Designing a nanobody against citrate lyase acyl carrier protein

The target was the bacterial citrate lyase acyl carrier protein, the small subunit that carries acyl intermediates during citrate cleavage. The binder was a 125-residue nanobody. All structures and binding outcomes here were computed, and none was measured in an assay.

Target sequence: MKINQPAVAGTLESGDVMIRIAPLDTQDIDLQINSSVEKQFGDAIRTTILDVLARYNVRGVQLNVDDKGALDCILRARLEALLARASGIPALPWEDCQ

Starting nanobody: DVQLVESGGGLVNPGGSLRLSCAASGRTISDYDVGWFRQAPGKEREFVVAIWGNGRGNDAVSLEGRFTISRDNAKNTVYLQINSLRPEDTAVYYCASQRPDSNWIRWRAEAFDYWGQGTLVTVSS

Backbone model:
Amino acid sequence: MKINQPAVAGTLESGDVMIRIAPLDTQDIDLQINSSVEKQFGDAIRTTILDVLARYNVRGVQLNVDDKGALDCILRARLEALLARASGIPALPWEDCQ
Amino acid sequence: DVQLVESGGGLVNPGGSLRLSCAASGRTISDYDVGWFRQAPGKEREFVVAIWGNGRGNDAVSLEGRFTISRDNAKNTVYLQINSLRPEDTAVYYCASQRPDSNWIRWRAEAFDYWGQGTLVTVSS
């Protein structure tokens, strides 16, 4: 999956997560995480983000994640929506119209 | 603190496969993010693939799907499997490590503290 443009998904409300993405000119990964539960769940949040990036073969991106205690499923959903927006894929991308 | 030694480079035919090894000493490699970088003649060092320290499920992000990273904690070694080799893959391949940070992932060459000497991969024709 090629990231072509900046995008934002999610909110800063309690139980949600806001994620910002921008493409880089290199193939580097630059991820910043700010989480209200980072001491207890920071490694789990990092693992979830890396799993999604690996699943869709996403590279050459800067991500900023502002987590307000989102459940794992919410974090995944927001990130997948974000990747669809940033790659120019239509709004129903991950369930794909097989 | 940690010393890294790459091995497994050599001459291979296009379409072939190669497995590079990065043996660590001085420290436990699973405590580090480990990345593979490569530098082709006349080019800047570029990110290939990385695996994060103490990671669950081997979540790795790669330059493309032909590159797979794995870790053997018993041997204190990280491997890079390169499949479907192309002439464009000809480069010196470097293993590098950094301490992981729960707030940051900086998988770029400038952020890695410890580097091996490199192993040359040449894809003929």

The site comprised an exposed target strand, I29 to I33, the helical surface beside it, including D43, R46, T47 and L50, and nearby loops. The nanobody's CDR3 lay along the strand, while CDR2 faced the helix. Numbering is sequential along each chain and follows no antibody scheme. Mutations are always in the binder, and the baseline means the best design up to that point.

Trial 1. I105→E changed a CDR3 residue that made a backbone hydrogen bond with target L31 and packed against L31, R46 and L50. For this variant, the predicted strength of binding shrank sharply, and the mutation was dropped. No reliable complex emerged. Although R46 offered a positive charge nearby, burying a carboxylate between two leucines probably cost more than any pairing could repay.

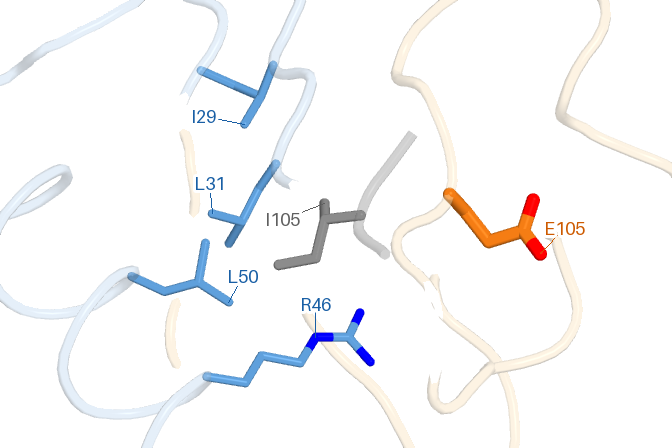
I105→E overlaid on the earlier pose near target I29, L31, R46 and L50, with the old side chain gray, the new one orange and target residues blue. Each close-up shows one of several predicted models, with close polar atoms joined by dashes; the text counts only contacts that most of the models share.

Trial 2. P100→L replaced a CDR3 proline that had no stable contact with the target. Compared with the baseline, it was predicted to reduce affinity, so proline stayed. The variant had no well-defined binding position. Contacts do not explain this, but proline restricts the backbone and may have helped shape the loop.

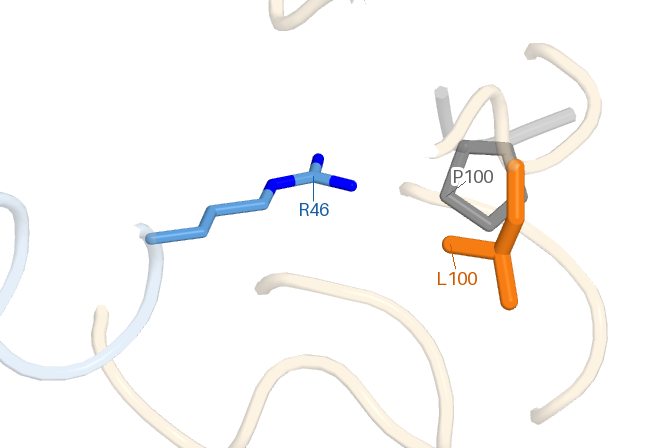
P100→L overlaid on the earlier pose, beside target R46.

Trial 3. D101→A removed a CDR3 carboxylate that only grazed target R46. With this mutation, modelled binding improved, and it entered the baseline. Alanine also just brushed R46, while binder N103 gained a hydrogen bond to target Q32 involving the backbone. The aspartate had formed no salt bridge, so removing it may have saved the cost of stripping water from a charge, or let the loop settle.

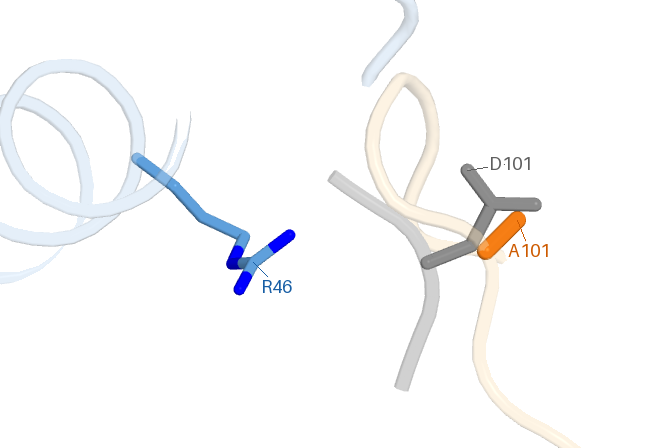
D101→A beside target R46.

Trial 4. N54→R put a long, positive side chain at a CDR2 position that had made no consistent target contact. The predicted strength of binding fell, and asparagine was retained. Yet R54 formed a salt bridge with target D43, and binder W52, V61 and L63 gained packing against target D43, I29 and Q27, respectively. These additions do not account for the loss, and they show that a new salt bridge need not make a better design.

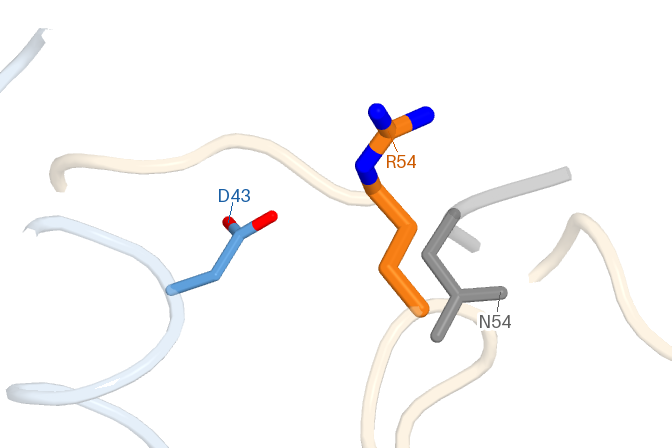
N54→R beside target D43.

Trial 5. I105→F introduced an aromatic ring where the CDR3 isoleucine packed against target L31, R46 and L50. This was predicted to reduce affinity greatly, and the baseline stood. The nanobody could no longer be placed with any certainty. Taken with the glutamate result, this suggested a snug, nonpolar pocket, with too little room for a ring.

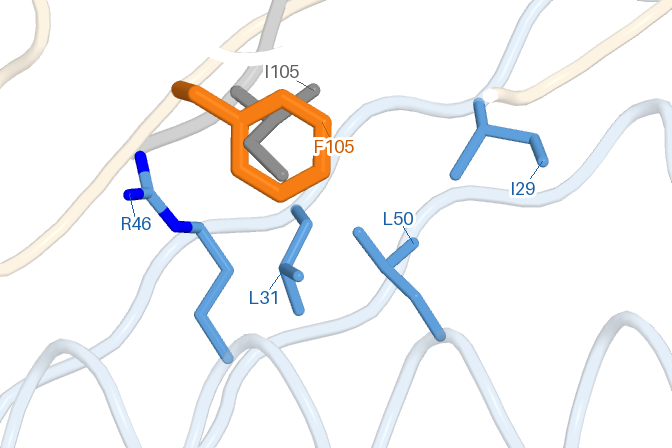
I105→F among target I29, L31, R46 and L50.

Trial 6. R108→Y replaced a CDR3 arginine that packed against target D28 and formed a salt bridge with D30. With tyrosine, modelled binding weakened markedly, so the arginine was kept. The calculation found no dependable arrangement of the two proteins. A neutral ring could not supply the countercharge for this acidic patch, which probably mattered all the more with the binder's own E110 close to D28.

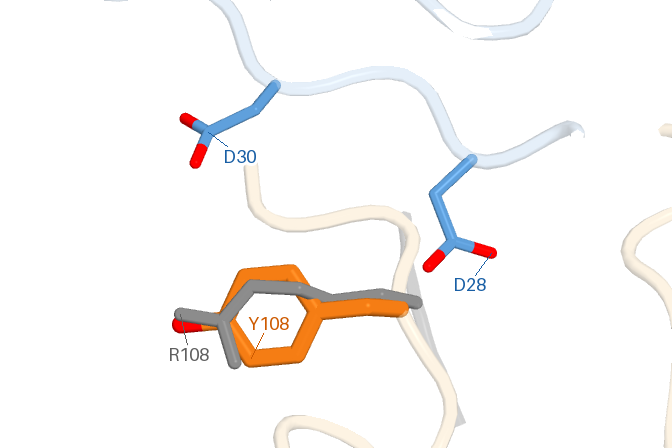
R108→Y overlaid on the earlier pose, beside target D28 and D30.

Trial 7. N103→L altered a CDR3 residue that hydrogen-bonded with target Q32, paired backbone to backbone with I33 and packed against E38. The predicted strength of binding dropped steeply, and the mutation was discarded. No convincing complex formed. Leucine is close to asparagine in size, but it lacks the amide that probably suited this polar end of the strand.

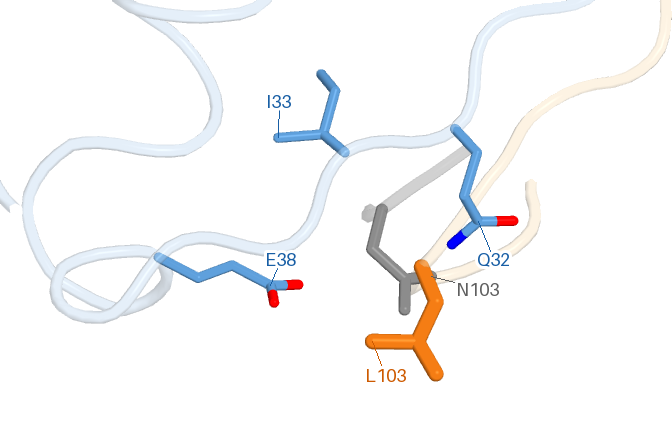
N103→L overlaid on the earlier pose, near target Q32, I33 and E38.

Trial 8. W52→S exchanged a large CDR2 ring, which lay against target R46 and L50, for a small hydroxyl side chain. It was predicted to enhance affinity and was carried forward alongside D101→A. S52 hydrogen-bonded to R46, and binder D59, V61 and L63 gained packing against target L50, I29 and Q27, respectively. Losing the ring may have let this face of the nanobody sit closer, while giving the arginine a polar partner.

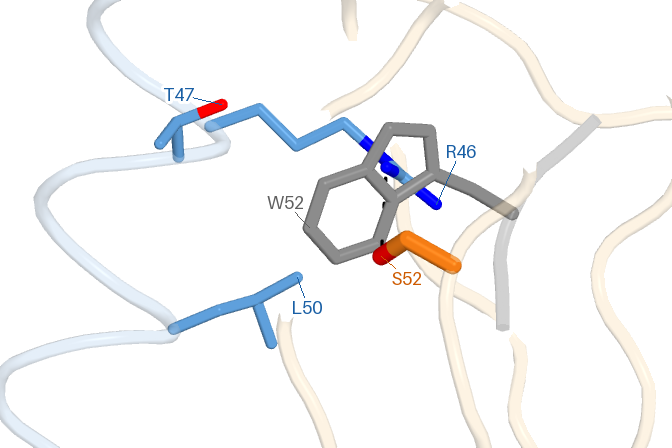
W52→S near target R46, T47 and L50.

Trial 9. D59→E lengthened a CDR2 side chain that rested against target T47 and L50. With glutamate, modelled binding held about steady, and the baseline kept its aspartate. E59 made only glancing contact with L50 and A54. The closer packing at this position therefore seemed to contribute little, at least between these two acidic residues.

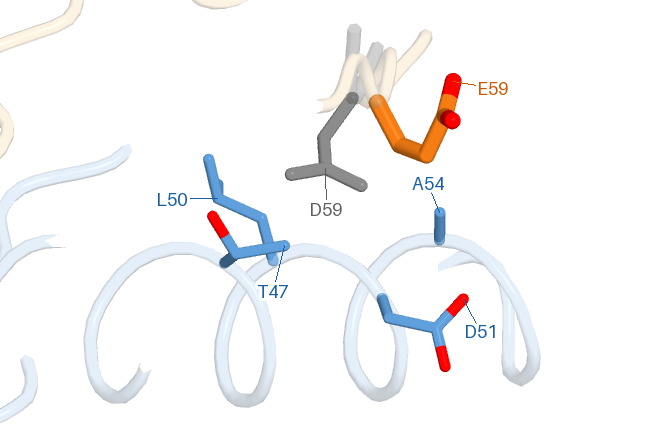
D59→E near target T47, L50, D51 and A54.

Trial 10. S52→G removed the CDR2 side chain that hydrogen-bonded to target R46. The predicted strength of binding declined, so serine remained. Glycine scarcely reached R46, and the hydrogen bond was gone. Since serine had outperformed both tryptophan and glycine, the position appeared to need a hydroxyl as well as small size, although glycine's flexibility could also have hurt.

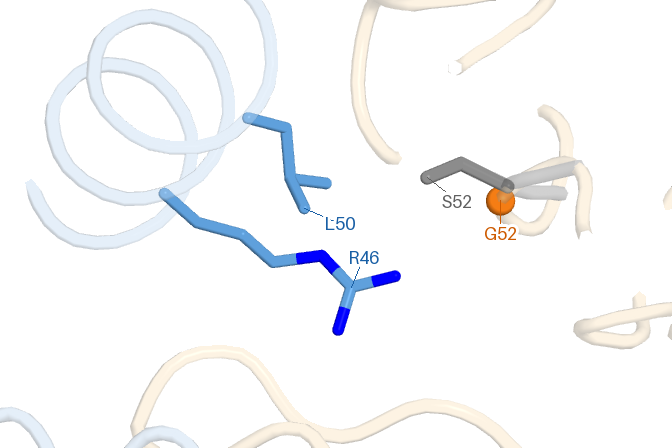
S52→G near target R46 and L50.

Trial 11. S102→Y enlarged a CDR3 residue that sat against G42 and D43 on the target helix. Relative to the baseline, it was predicted to cut affinity severely and was not kept. The variant did not settle into a reliable position. A glycine lets a partner approach the helix backbone closely, and that approach probably left no space for tyrosine.

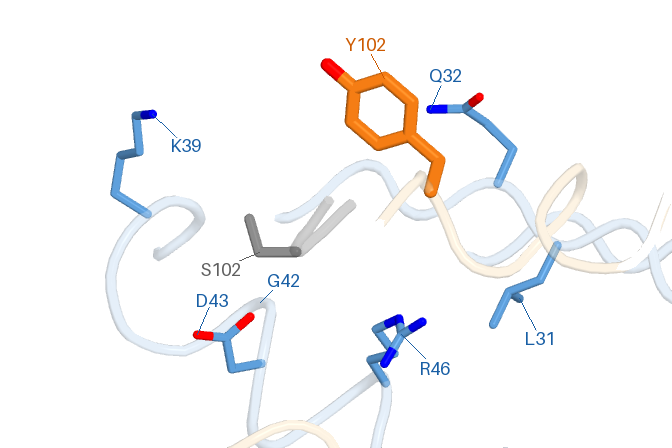
S102→Y overlaid on the earlier pose, among target L31, Q32, K39, G42, D43 and R46.

Trial 12. D33→N neutralized a CDR1 aspartate that formed a salt bridge with target R46. With asparagine, modelled binding weakened greatly, and the baseline was unchanged. N33 kept no lasting contact with the target. Because the two side chains have nearly the same shape, the negative charge was most likely what mattered.

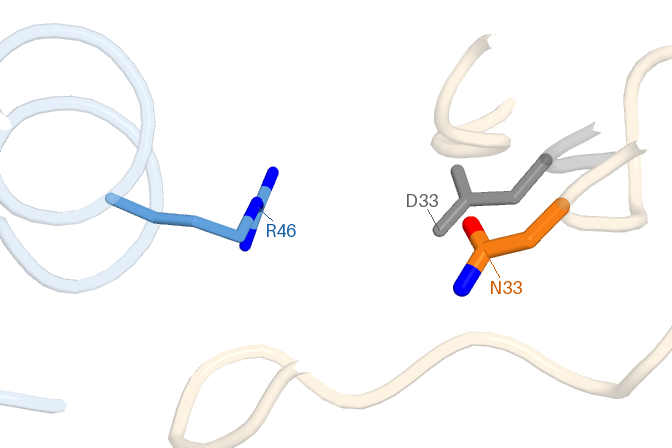
D33→N beside target R46.

Trial 13. N103→D added a negative charge to the CDR3 residue that hydrogen-bonded with target Q32 and I33. The predicted strength of binding fell a long way, so asparagine stayed. D103 kept the backbone bond to I33 but lost the bond to Q32 and lay near the like charge of target E38. Binder S102 also lost its packing on target G42, though binder L63 gained contact with target R59. Repulsion from E38 was a likely cause, and the leucine and aspartate results together pointed to a need for a neutral, polar side chain.

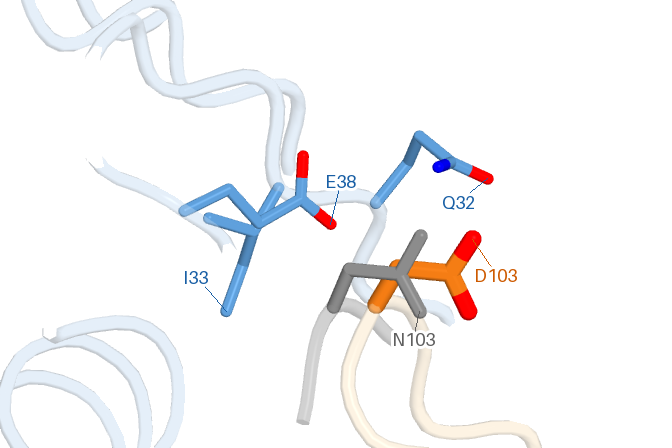
N103→D near target Q32, I33 and E38.

Trial 14. D33→M put a flexible, nonpolar side chain in place of the CDR1 aspartate paired with target R46. It was predicted to lower affinity drastically and was set aside. The binding position became uncertain. Methionine, like asparagine, offered no negative charge, which strengthened the inference that this salt bridge anchored the interface.

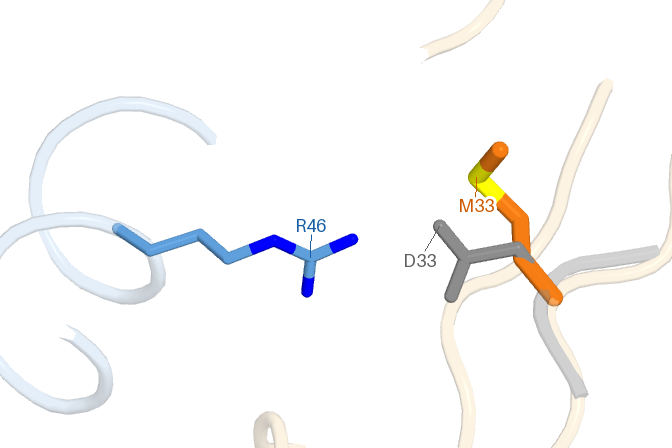
D33→M overlaid on the earlier pose, beside target R46.

Trial 15. P100→F replaced the CDR3 proline, which in this baseline lightly touched target R46. With phenylalanine, modelled binding became much weaker, and proline was retained. No trustworthy complex was found. So slight a contact hardly explains the loss. Both leucine and phenylalanine may have disturbed the loop by freeing its backbone or crowding their neighbours.

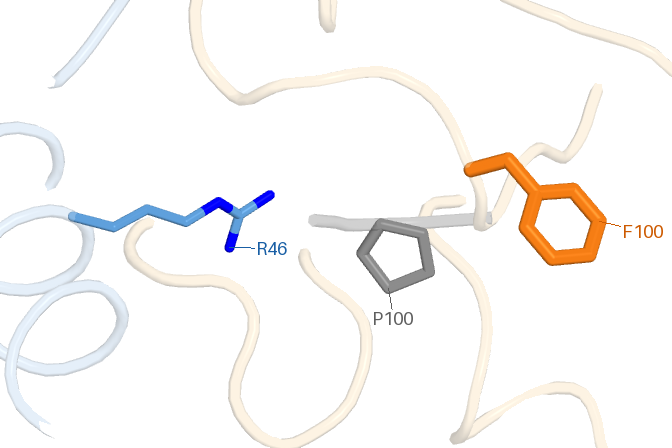
P100→F overlaid on the earlier pose, beside target R46.

Trial 16. I105→V shortened by one carbon the CDR3 side chain packed against target L31, R46 and L50. For this variant, the predicted strength of binding grew, and it became the baseline. Valine preserved that packing and the backbone hydrogen bond to L31, so the contacts alone do not explain the gain. It remained nonpolar and well suited to a strand, and it may have fitted more easily in a pocket that had tolerated neither glutamate nor phenylalanine.

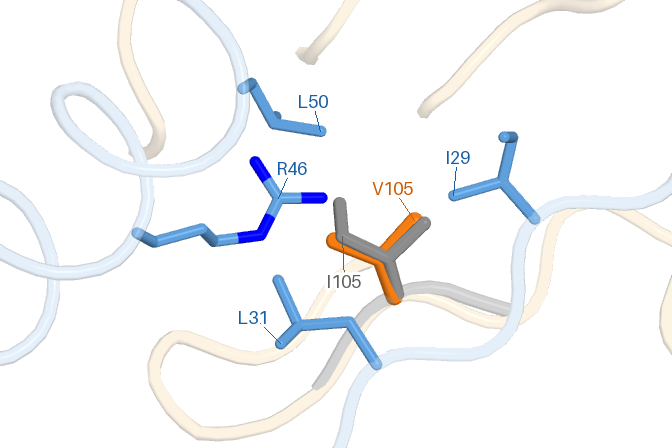
I105→V among target I29, L31, R46 and L50.

The best design overall combined D101→A, W52→S and I105→V. It was predicted to bind far more strongly than the starting nanobody, with a well-defined interface.

Final nanobody: DVQLVESGGGLVNPGGSLRLSCAASGRTISDYDVGWFRQAPGKEREFVVAISGNGRGNDAVSLEGRFTISRDNAKNTVYLQINSLRPEDTAVYYCASQRPASNWVRWRAEAFDYWGQGTLVTVSS

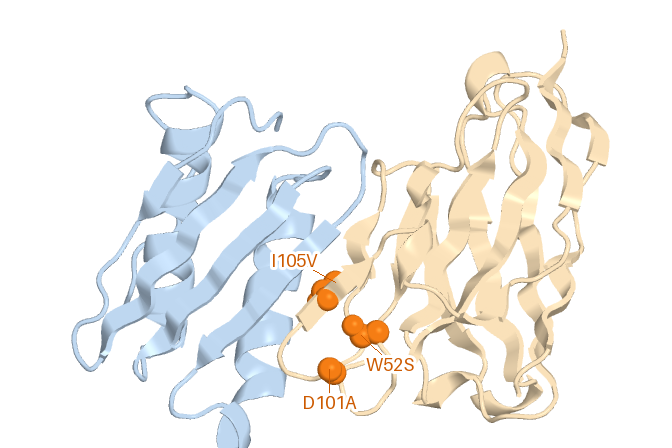
The final complex, with the target pale blue, the binder pale orange and the side chains that differ from the start shown as orange spheres.

The predictions favored a binder whose CDR3 paired with the target strand, through backbone hydrogen bonds from N103, V105 and W107 to target I33, L31 and I29. Position 105 did best with a compact, branched, nonpolar side chain against target L31 and L50. Binder W107 covered target I29 and L50 beside it, though that tryptophan was never varied.

Around this core, the predictions favored specific polar partners. Target R46 was best served by a negative charge at binder position 33 and a small hydroxyl at 52. Target D28 and D30 called for a positive residue at binder position 108, and the region near target E38 for a neutral amide at 103. Within CDR3, proline at 100, alanine at 101 and a small serine at 102 were preferred.

The changes they disfavored were bulky side chains at 52, 100, 102 or 105, an acid at 103 or 105, leucine at 103, arginine at 54, and loss of the charge at 33 or 108. Every predicted gain came from a smaller side chain, with the salt bridges to target R46 and D30 left intact.